Nanobody variants against a bacterial prophage protein

The target was a bacterial prophage protein: MIVPVTAERDEQGYWSHPAYARSGCETAAEFSYWLRIHGLQCFVMTMRDEAPEVFAAGFTDEAPDARGWIPEPPDDDGWFLGSVHDTDDGPVCYWFRYTRTS

The starting nanobody, numbered sequentially along its chain, was: EVQLVESGGGLVQPGGSLTLSCAASGFTIKRSNMAWYRQAPGKKRELVAGILFFGLIDYADSVKGRFTISRDNAKNSVYLQMNSLRAEDTAVYYCAADPQKTMDFNGLDYWGQGTLVTVSS

Predicted starting complex, target first:
Amino acid sequence: MIVPVTAERDEQGYWSHPAYARSGCETAAEFSYWLRIHGLQCFVMTMRDEAPEVFAAGFTDEAPDARGWIPEPPDDDGWFLGSVHDTDDGPVCYWFRYTRTS
Amino acid sequence: EVQLVESGGGLVQPGGSLTLSCAASGFTIKRSNMAWYRQAPGKKRELVAGILFFGLIDYADSVKGRFTISRDNAKNSVYLQMNSLRAEDTAVYYCAADPQKTMDFNGLDYWGQGTLVTVSS
Repeated sequence: MIVPVTAERDEQGYWSHPAYARSGCETAAEFSYWLRIHGLQCFVMTMRDEAPEVFAAGFTDEAPDARGWIPEPPDDDGWFLGSVHDTDDGPVCYWFRYTRTS
Repeated sequence: EVQLVESGGGLVQPGGSLTLSCAASGFTIKRSNMAWYRQAPGKKRELVAGILFFGLIDYADSVKGRFTISRDNAKNSVYLQMNSLRAEDTAVYYCAADPQKTMDFNGLDYWGQGTLVTVSS
């Protein structure tokens, strides 16, 4: 059972939930399968869209990071942080929630 | 007005290579799920490769290790590098997009006209 864990983000602002980090997911299909078998849904945020001013300031550096980004959960209940990680297009944040329907 | 324009199709020998390009206008590809589909005569259209708006990639088993999807956000374009081509890769290849930021490739609303790839000796 995957439970919320307090995020200890590193110097660059990155962090992954231990259960997600241990999953070894590398593809969209692997990630979708992992979510499904754990009964999870995912909401994805990009720093570019959610914090454009902080992103623009950090992106001009050689190695942009998530240091200044404090992602807020989606409005609905039940979301917990899944990861904050780097991509070729900047930092990305995953929010996980258990699927509500029976 | 959203447009996707494919190019780079043609005739190639087995074992050869082609690069397909898809130029997008009317939306920004870095905020969209992008995919290549193909349809051979008499067959259902199938996903070849896709890249989600947040960077995760998926490939059909039949092309894994031979094809590579990539994108160039500055040119608002997505590419399919096709190596080690086989006769069964002969199909019309379509670029498709979903600006809705979904987590899969099921809701692709915008489609190009297609580019023909023929692999024949």

All structures and binding outcomes described here were predicted by computation, and none was measured.

1. I57K, in the binder's CDR2, was computed to be favorable relative to the starting design. Isoleucine and lysine made the same backbone-to-backbone hydrogen bond with target A28, a bond that needs no particular side chain. Elsewhere, binder K30 gained a backbone hydrogen bond to target R48. Lysine may have suited the nearby acidic target residue D88, although no salt bridge was seen. This variant became the best design so far.

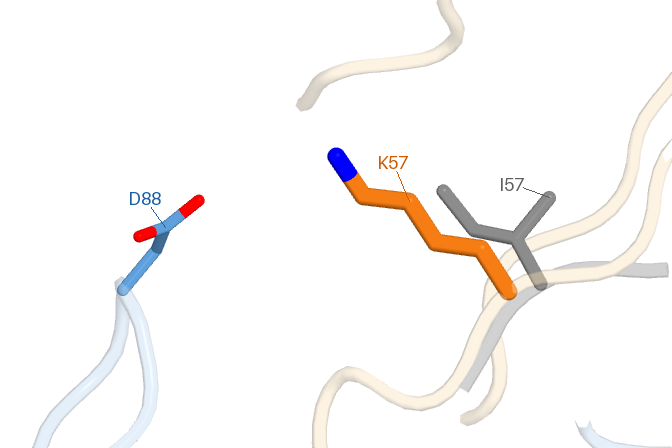
I57K beside target D88, with the old side chain in gray, the new one in orange and the target in blue. Dashes in these pictures mark polar contacts in a single prediction; some don't hold up in repeat predictions, and the text doesn't count them.

2. I29V, in CDR1, was computed to be neutral and was not kept. Neither isoleucine nor the shorter valine made a lasting contact with the target, so removing one carbon probably left the interface undisturbed.

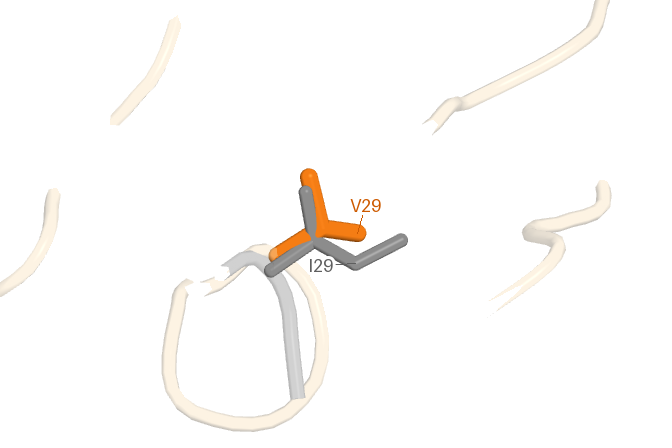
I29V, with no target residue close enough to be drawn.

3. The CDR2 mutation F54Q was computed to be strongly unfavorable. In the best design so far, the phenylalanine ring lay against target V44, V92 and Y94, a largely nonpolar patch of strand residues. With glutamine, the binder could not be placed reliably on the target. A polar amide was presumably a poor substitute for the ring on this surface.

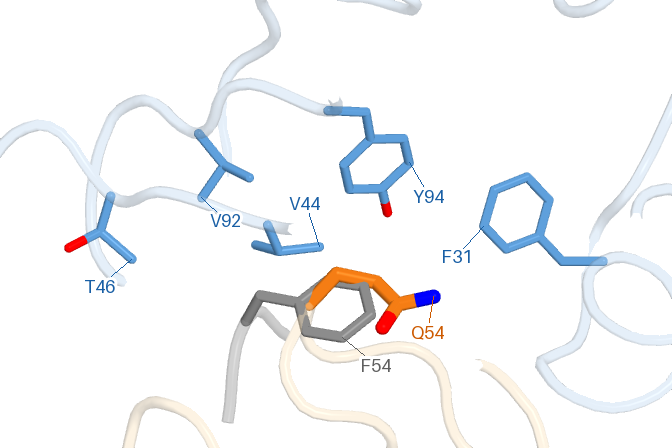
F54Q with target F31, V44, T46, V92 and Y94.

4. L56Q, also in CDR2, was computed to be unfavorable by a wide margin. Leucine had rested against target T27, A28 and F31, where a loop runs into a helix, whereas the glutamine variant gave no dependable model of the complex. The two side chains are similar in size, which suggested that nonpolar character mattered here.

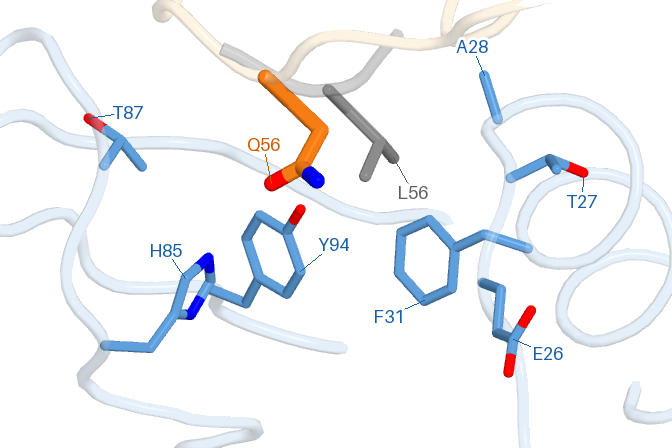
L56Q among target residues including T27, A28 and F31.

5. K30S, in CDR1, was computed to be favorable. Lysine had packed against target R48 and made a backbone hydrogen bond to it, but had also brought two positive charges close together. The small, neutral serine only grazed R48. Relief of the repulsion probably outweighed the lost contacts. The mutation was carried forward, making I57K+K30S the best design so far.

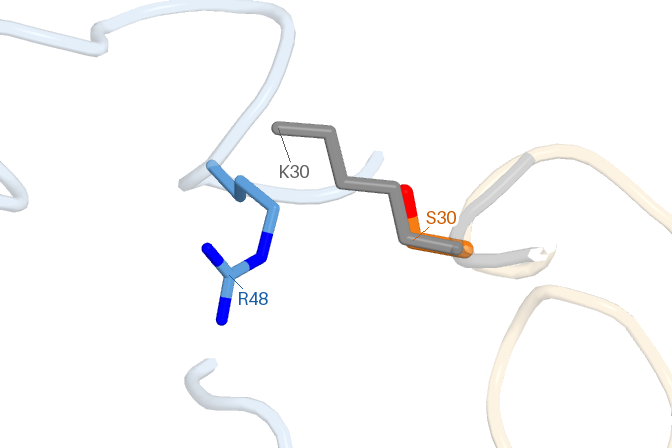
K30S beside target R48.

6. In CDR3, F105Y was computed to be unfavorable against I57K+K30S. Both rings made only marginal contact with target A28. Binder F53 gained packing against target T46, while binder D58 lost its packing against target A29 and binder M103 lost its contact with target V44. The added hydroxyl may therefore have acted indirectly, by shifting how the binder's loops sat.

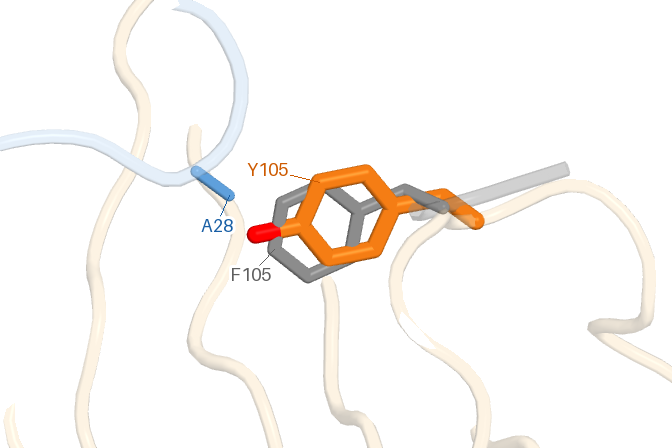
F105Y beside target A28.

7. N106D, at the next CDR3 position, made no appreciable computed difference. Neither asparagine nor aspartate engaged the target steadily, so the new negative charge had no evident partner. Added packing of binder R31 against target D49 and binder F53 against target T46 brought no net benefit, and the mutation was not retained.

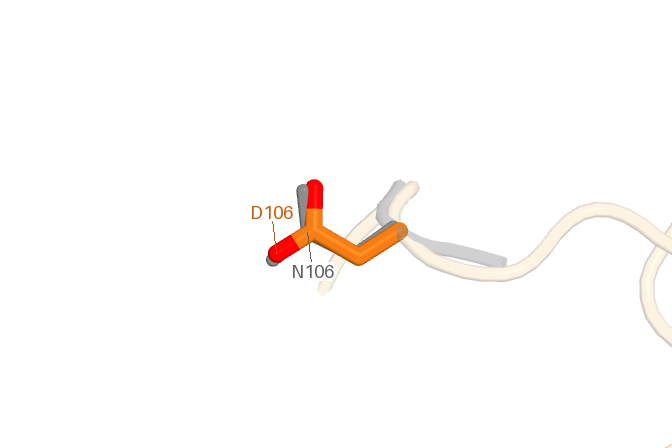
N106D, with no target residue near enough to be shown.

8. F105I was computed to be unfavorable. Isoleucine gave up the faint contact that phenylalanine had made with target A28, and binder L56 no longer packed against target T27. So faint a contact was unlikely to account for the outcome alone. Binder F105 may instead have helped shape the binding surface, in a way that neither tyrosine nor a branched aliphatic side chain reproduced.

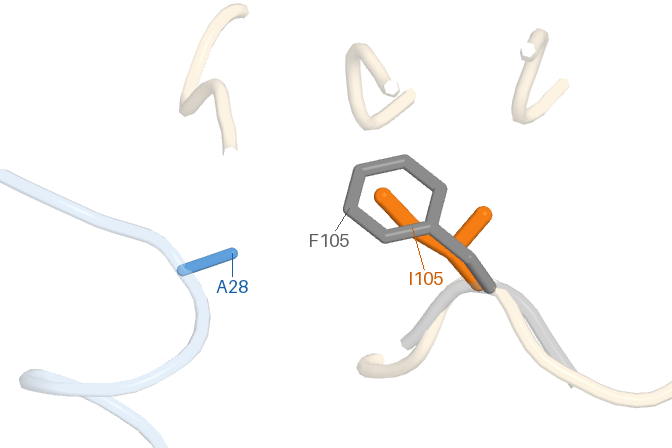
F105I beside target A28.

9. For D58F, in CDR2, the change was computed to be highly unfavorable. In the best design so far, aspartate hydrogen-bonded to target T27 and to the backbone of target A28 and A29, and also packed against both alanines. The phenylalanine variant had no trustworthy bound arrangement. A carboxylate is well suited to the exposed backbone NH groups at the start of a helix, and a bulky ring unable to make those bonds probably removed an anchor.

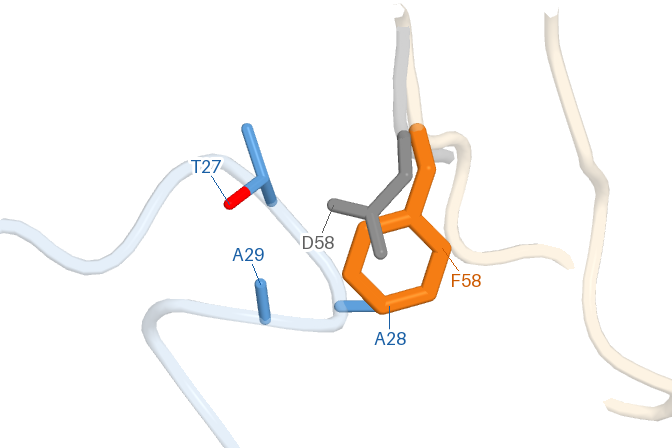
The D58F variant laid onto the earlier design's pose, with target T27, A28 and A29.

10. L56H was computed to be markedly unfavorable. Where leucine had packed against target T27, A28 and F31, histidine merely brushed target E26, T27 and A28. Target A28 also lost its packing with binder L52 and its backbone bond with binder K57, and binder D58 lost its hydrogen bond to the backbone of target A29. New salt bridges joined binder K57 to target D88 and binder K64 to target E26, and binder D58 packed against target T27. These gains apparently could not make up for a looser fit at the start of the helix.

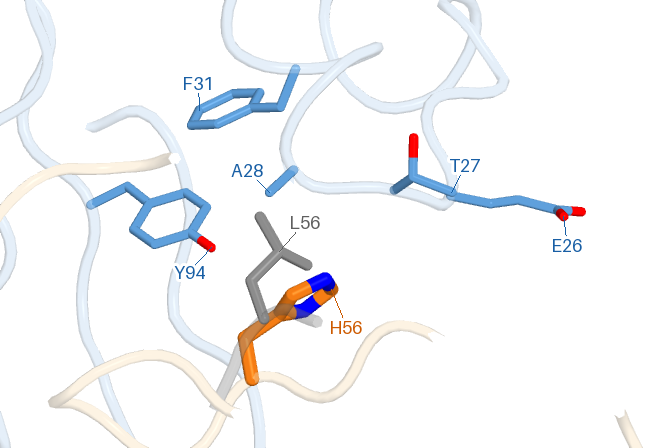
L56H with target E26, T27, A28, F31 and Y94.

11. The CDR2 mutation F53V was computed to be strongly unfavorable. Phenylalanine had lain against target V44, which neighboring binder F54 also contacted, and with valine the binder's position became uncertain. Valine is nonpolar but much shorter, so it probably lacked the reach to cover this part of the strand surface.

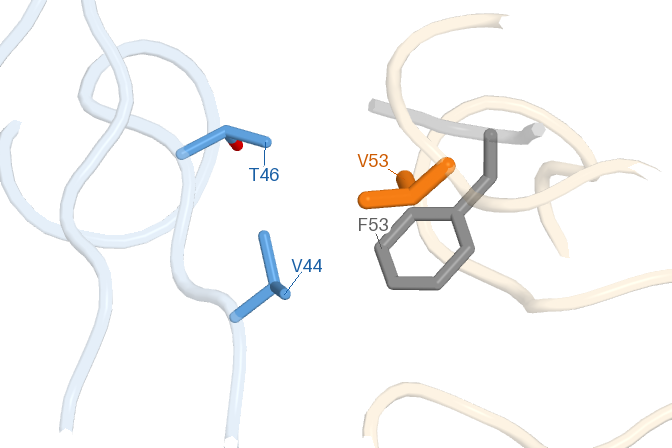
F53V with target V44 and T46.

12. F105R was computed to be very unfavorable. Arginine made no persistent target contact in place of phenylalanine's light touch on target A28, and binder M103 lost its packing against target V44. These modest changes did not explain the size of the effect. Together with the tyrosine and isoleucine variants, the result was consistent with a structural role for binder F105, with a charged side chain tolerated least.

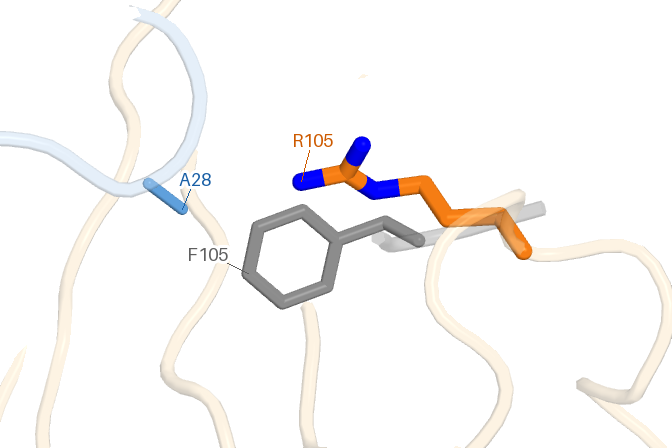
F105R beside target A28.

13. L56F was computed to be heavily unfavorable. Leucine's fit against target T27, A28 and F31 gave way to a complex that could not be modelled with confidence. Because phenylalanine is also hydrophobic, nonpolar character alone appeared insufficient. The glutamine, histidine and phenylalanine variants together pointed to a site that favored both the shape and the chemistry of leucine.

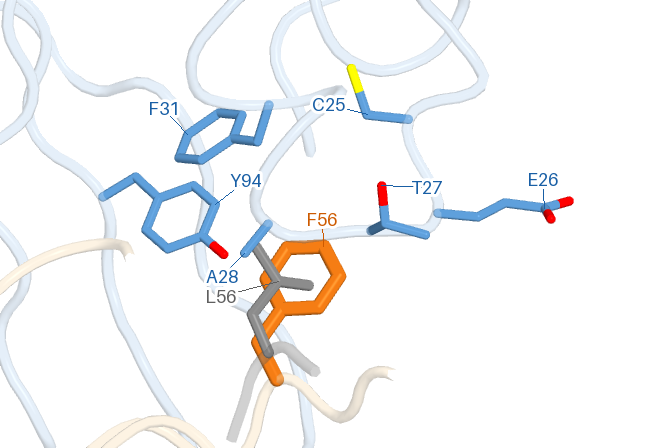
L56F among target residues including T27, A28, F31 and Y94.

14. With F54L, the outcome was computed to be strongly unfavorable. The ring that had spanned target V44, V92 and Y94 was gone, and no well-defined binding mode emerged. Leucine kept the position hydrophobic, but its smaller, branched side chain probably could not cover the patch as a flat aromatic ring did.

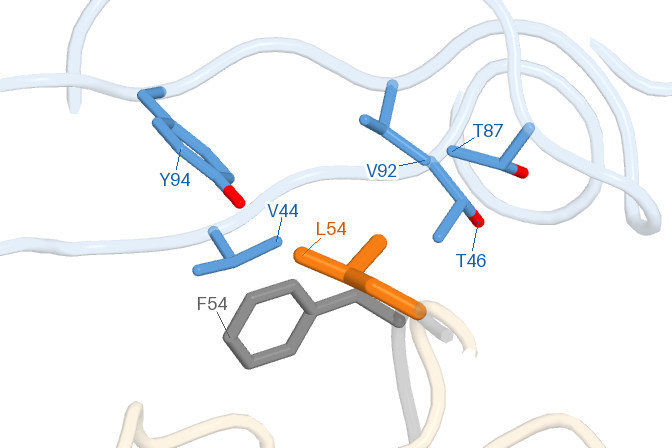
F54L with target V44, T46, T87, V92 and Y94.

15. F54Y was computed to be unfavorable by a large margin. Tyrosine retained phenylalanine's packing against target V44, V92 and Y94. Binder F53 gained contact with target T46, while binder D58 lost its hydrogen bond to the backbone of target A28. The contacts only partly explained so large a penalty, and burying a hydroxyl in nonpolar surroundings may have contributed. None of the three replacements at this position approached phenylalanine.

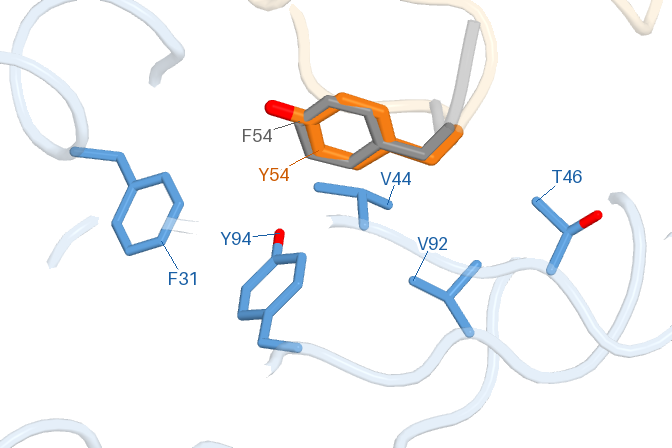
F54Y with target F31, V44, T46, V92 and Y94.

16. M103F, in CDR3, was computed to be roughly neutral. Like methionine, phenylalanine packed against target F31 and V44 and made a backbone hydrogen bond to target S32, and it also reached target L35 and C42. Binder F54 gained contact with target F31, but the salt bridge between binder K101 and target D49 was lost. The wider packing and the lost charge pair may have offset each other, and methionine was kept.

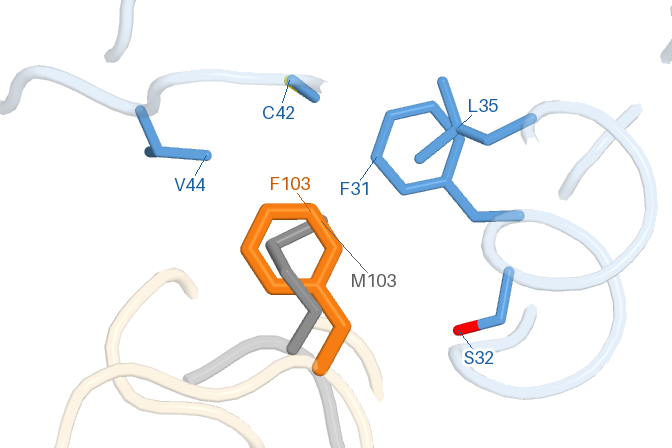
M103F with target F31, S32, L35, C42 and V44.

The best design overall was I57K+K30S. It was computed to be far more favorable than the starting nanobody, although its interface was predicted with only moderate confidence.

Its sequence was: EVQLVESGGGLVQPGGSLTLSCAASGFTISRSNMAWYRQAPGKKRELVAGILFFGLKDYADSVKGRFTISRDNAKNSVYLQMNSLRAEDTAVYYCAADPQKTMDFNGLDYWGQGTLVTVSS

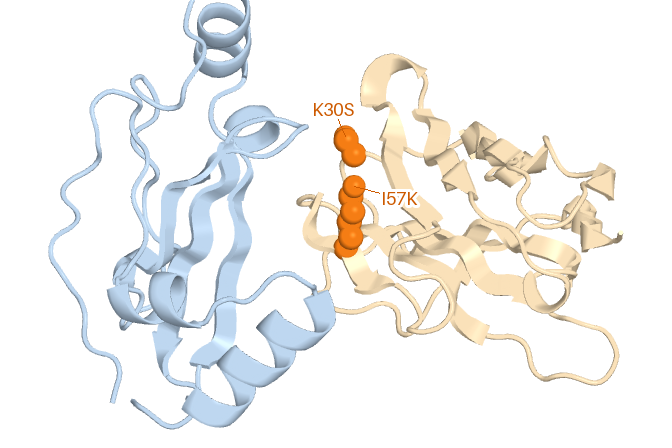
The whole final complex, with the target in pale blue, the binder in pale orange and the side chains changed by I57K+K30S as orange spheres.

Against this target, the predictions favored an interface carried by closely fitting CDR2 side chains. Phenylalanines at binder positions 53 and 54 covered the strand patch around target V44. At the helix beginning near target A28, the preference was for leucine at binder position 56 and a hydrogen-bonding aspartate at 58. Between them, lysine was preferred to isoleucine at 57, with the backbone bond preserved. At binder position 30, a small neutral residue was favored over a positive charge beside target R48.

In CDR3, position 103 accepted either methionine or phenylalanine as a large nonpolar side chain, and position 105 favored phenylalanine despite little direct contact. Binder R31 and K101 paired with target D49, and framework residues R71 and N73 engaged target D89, but none of these was mutated, so their importance remained untested. The predictions argued against shrinking binder F53, replacing F54 even with leucine or tyrosine, putting polar or aromatic residues at 56, and trading the hydrogen bonds of D58 for bulk.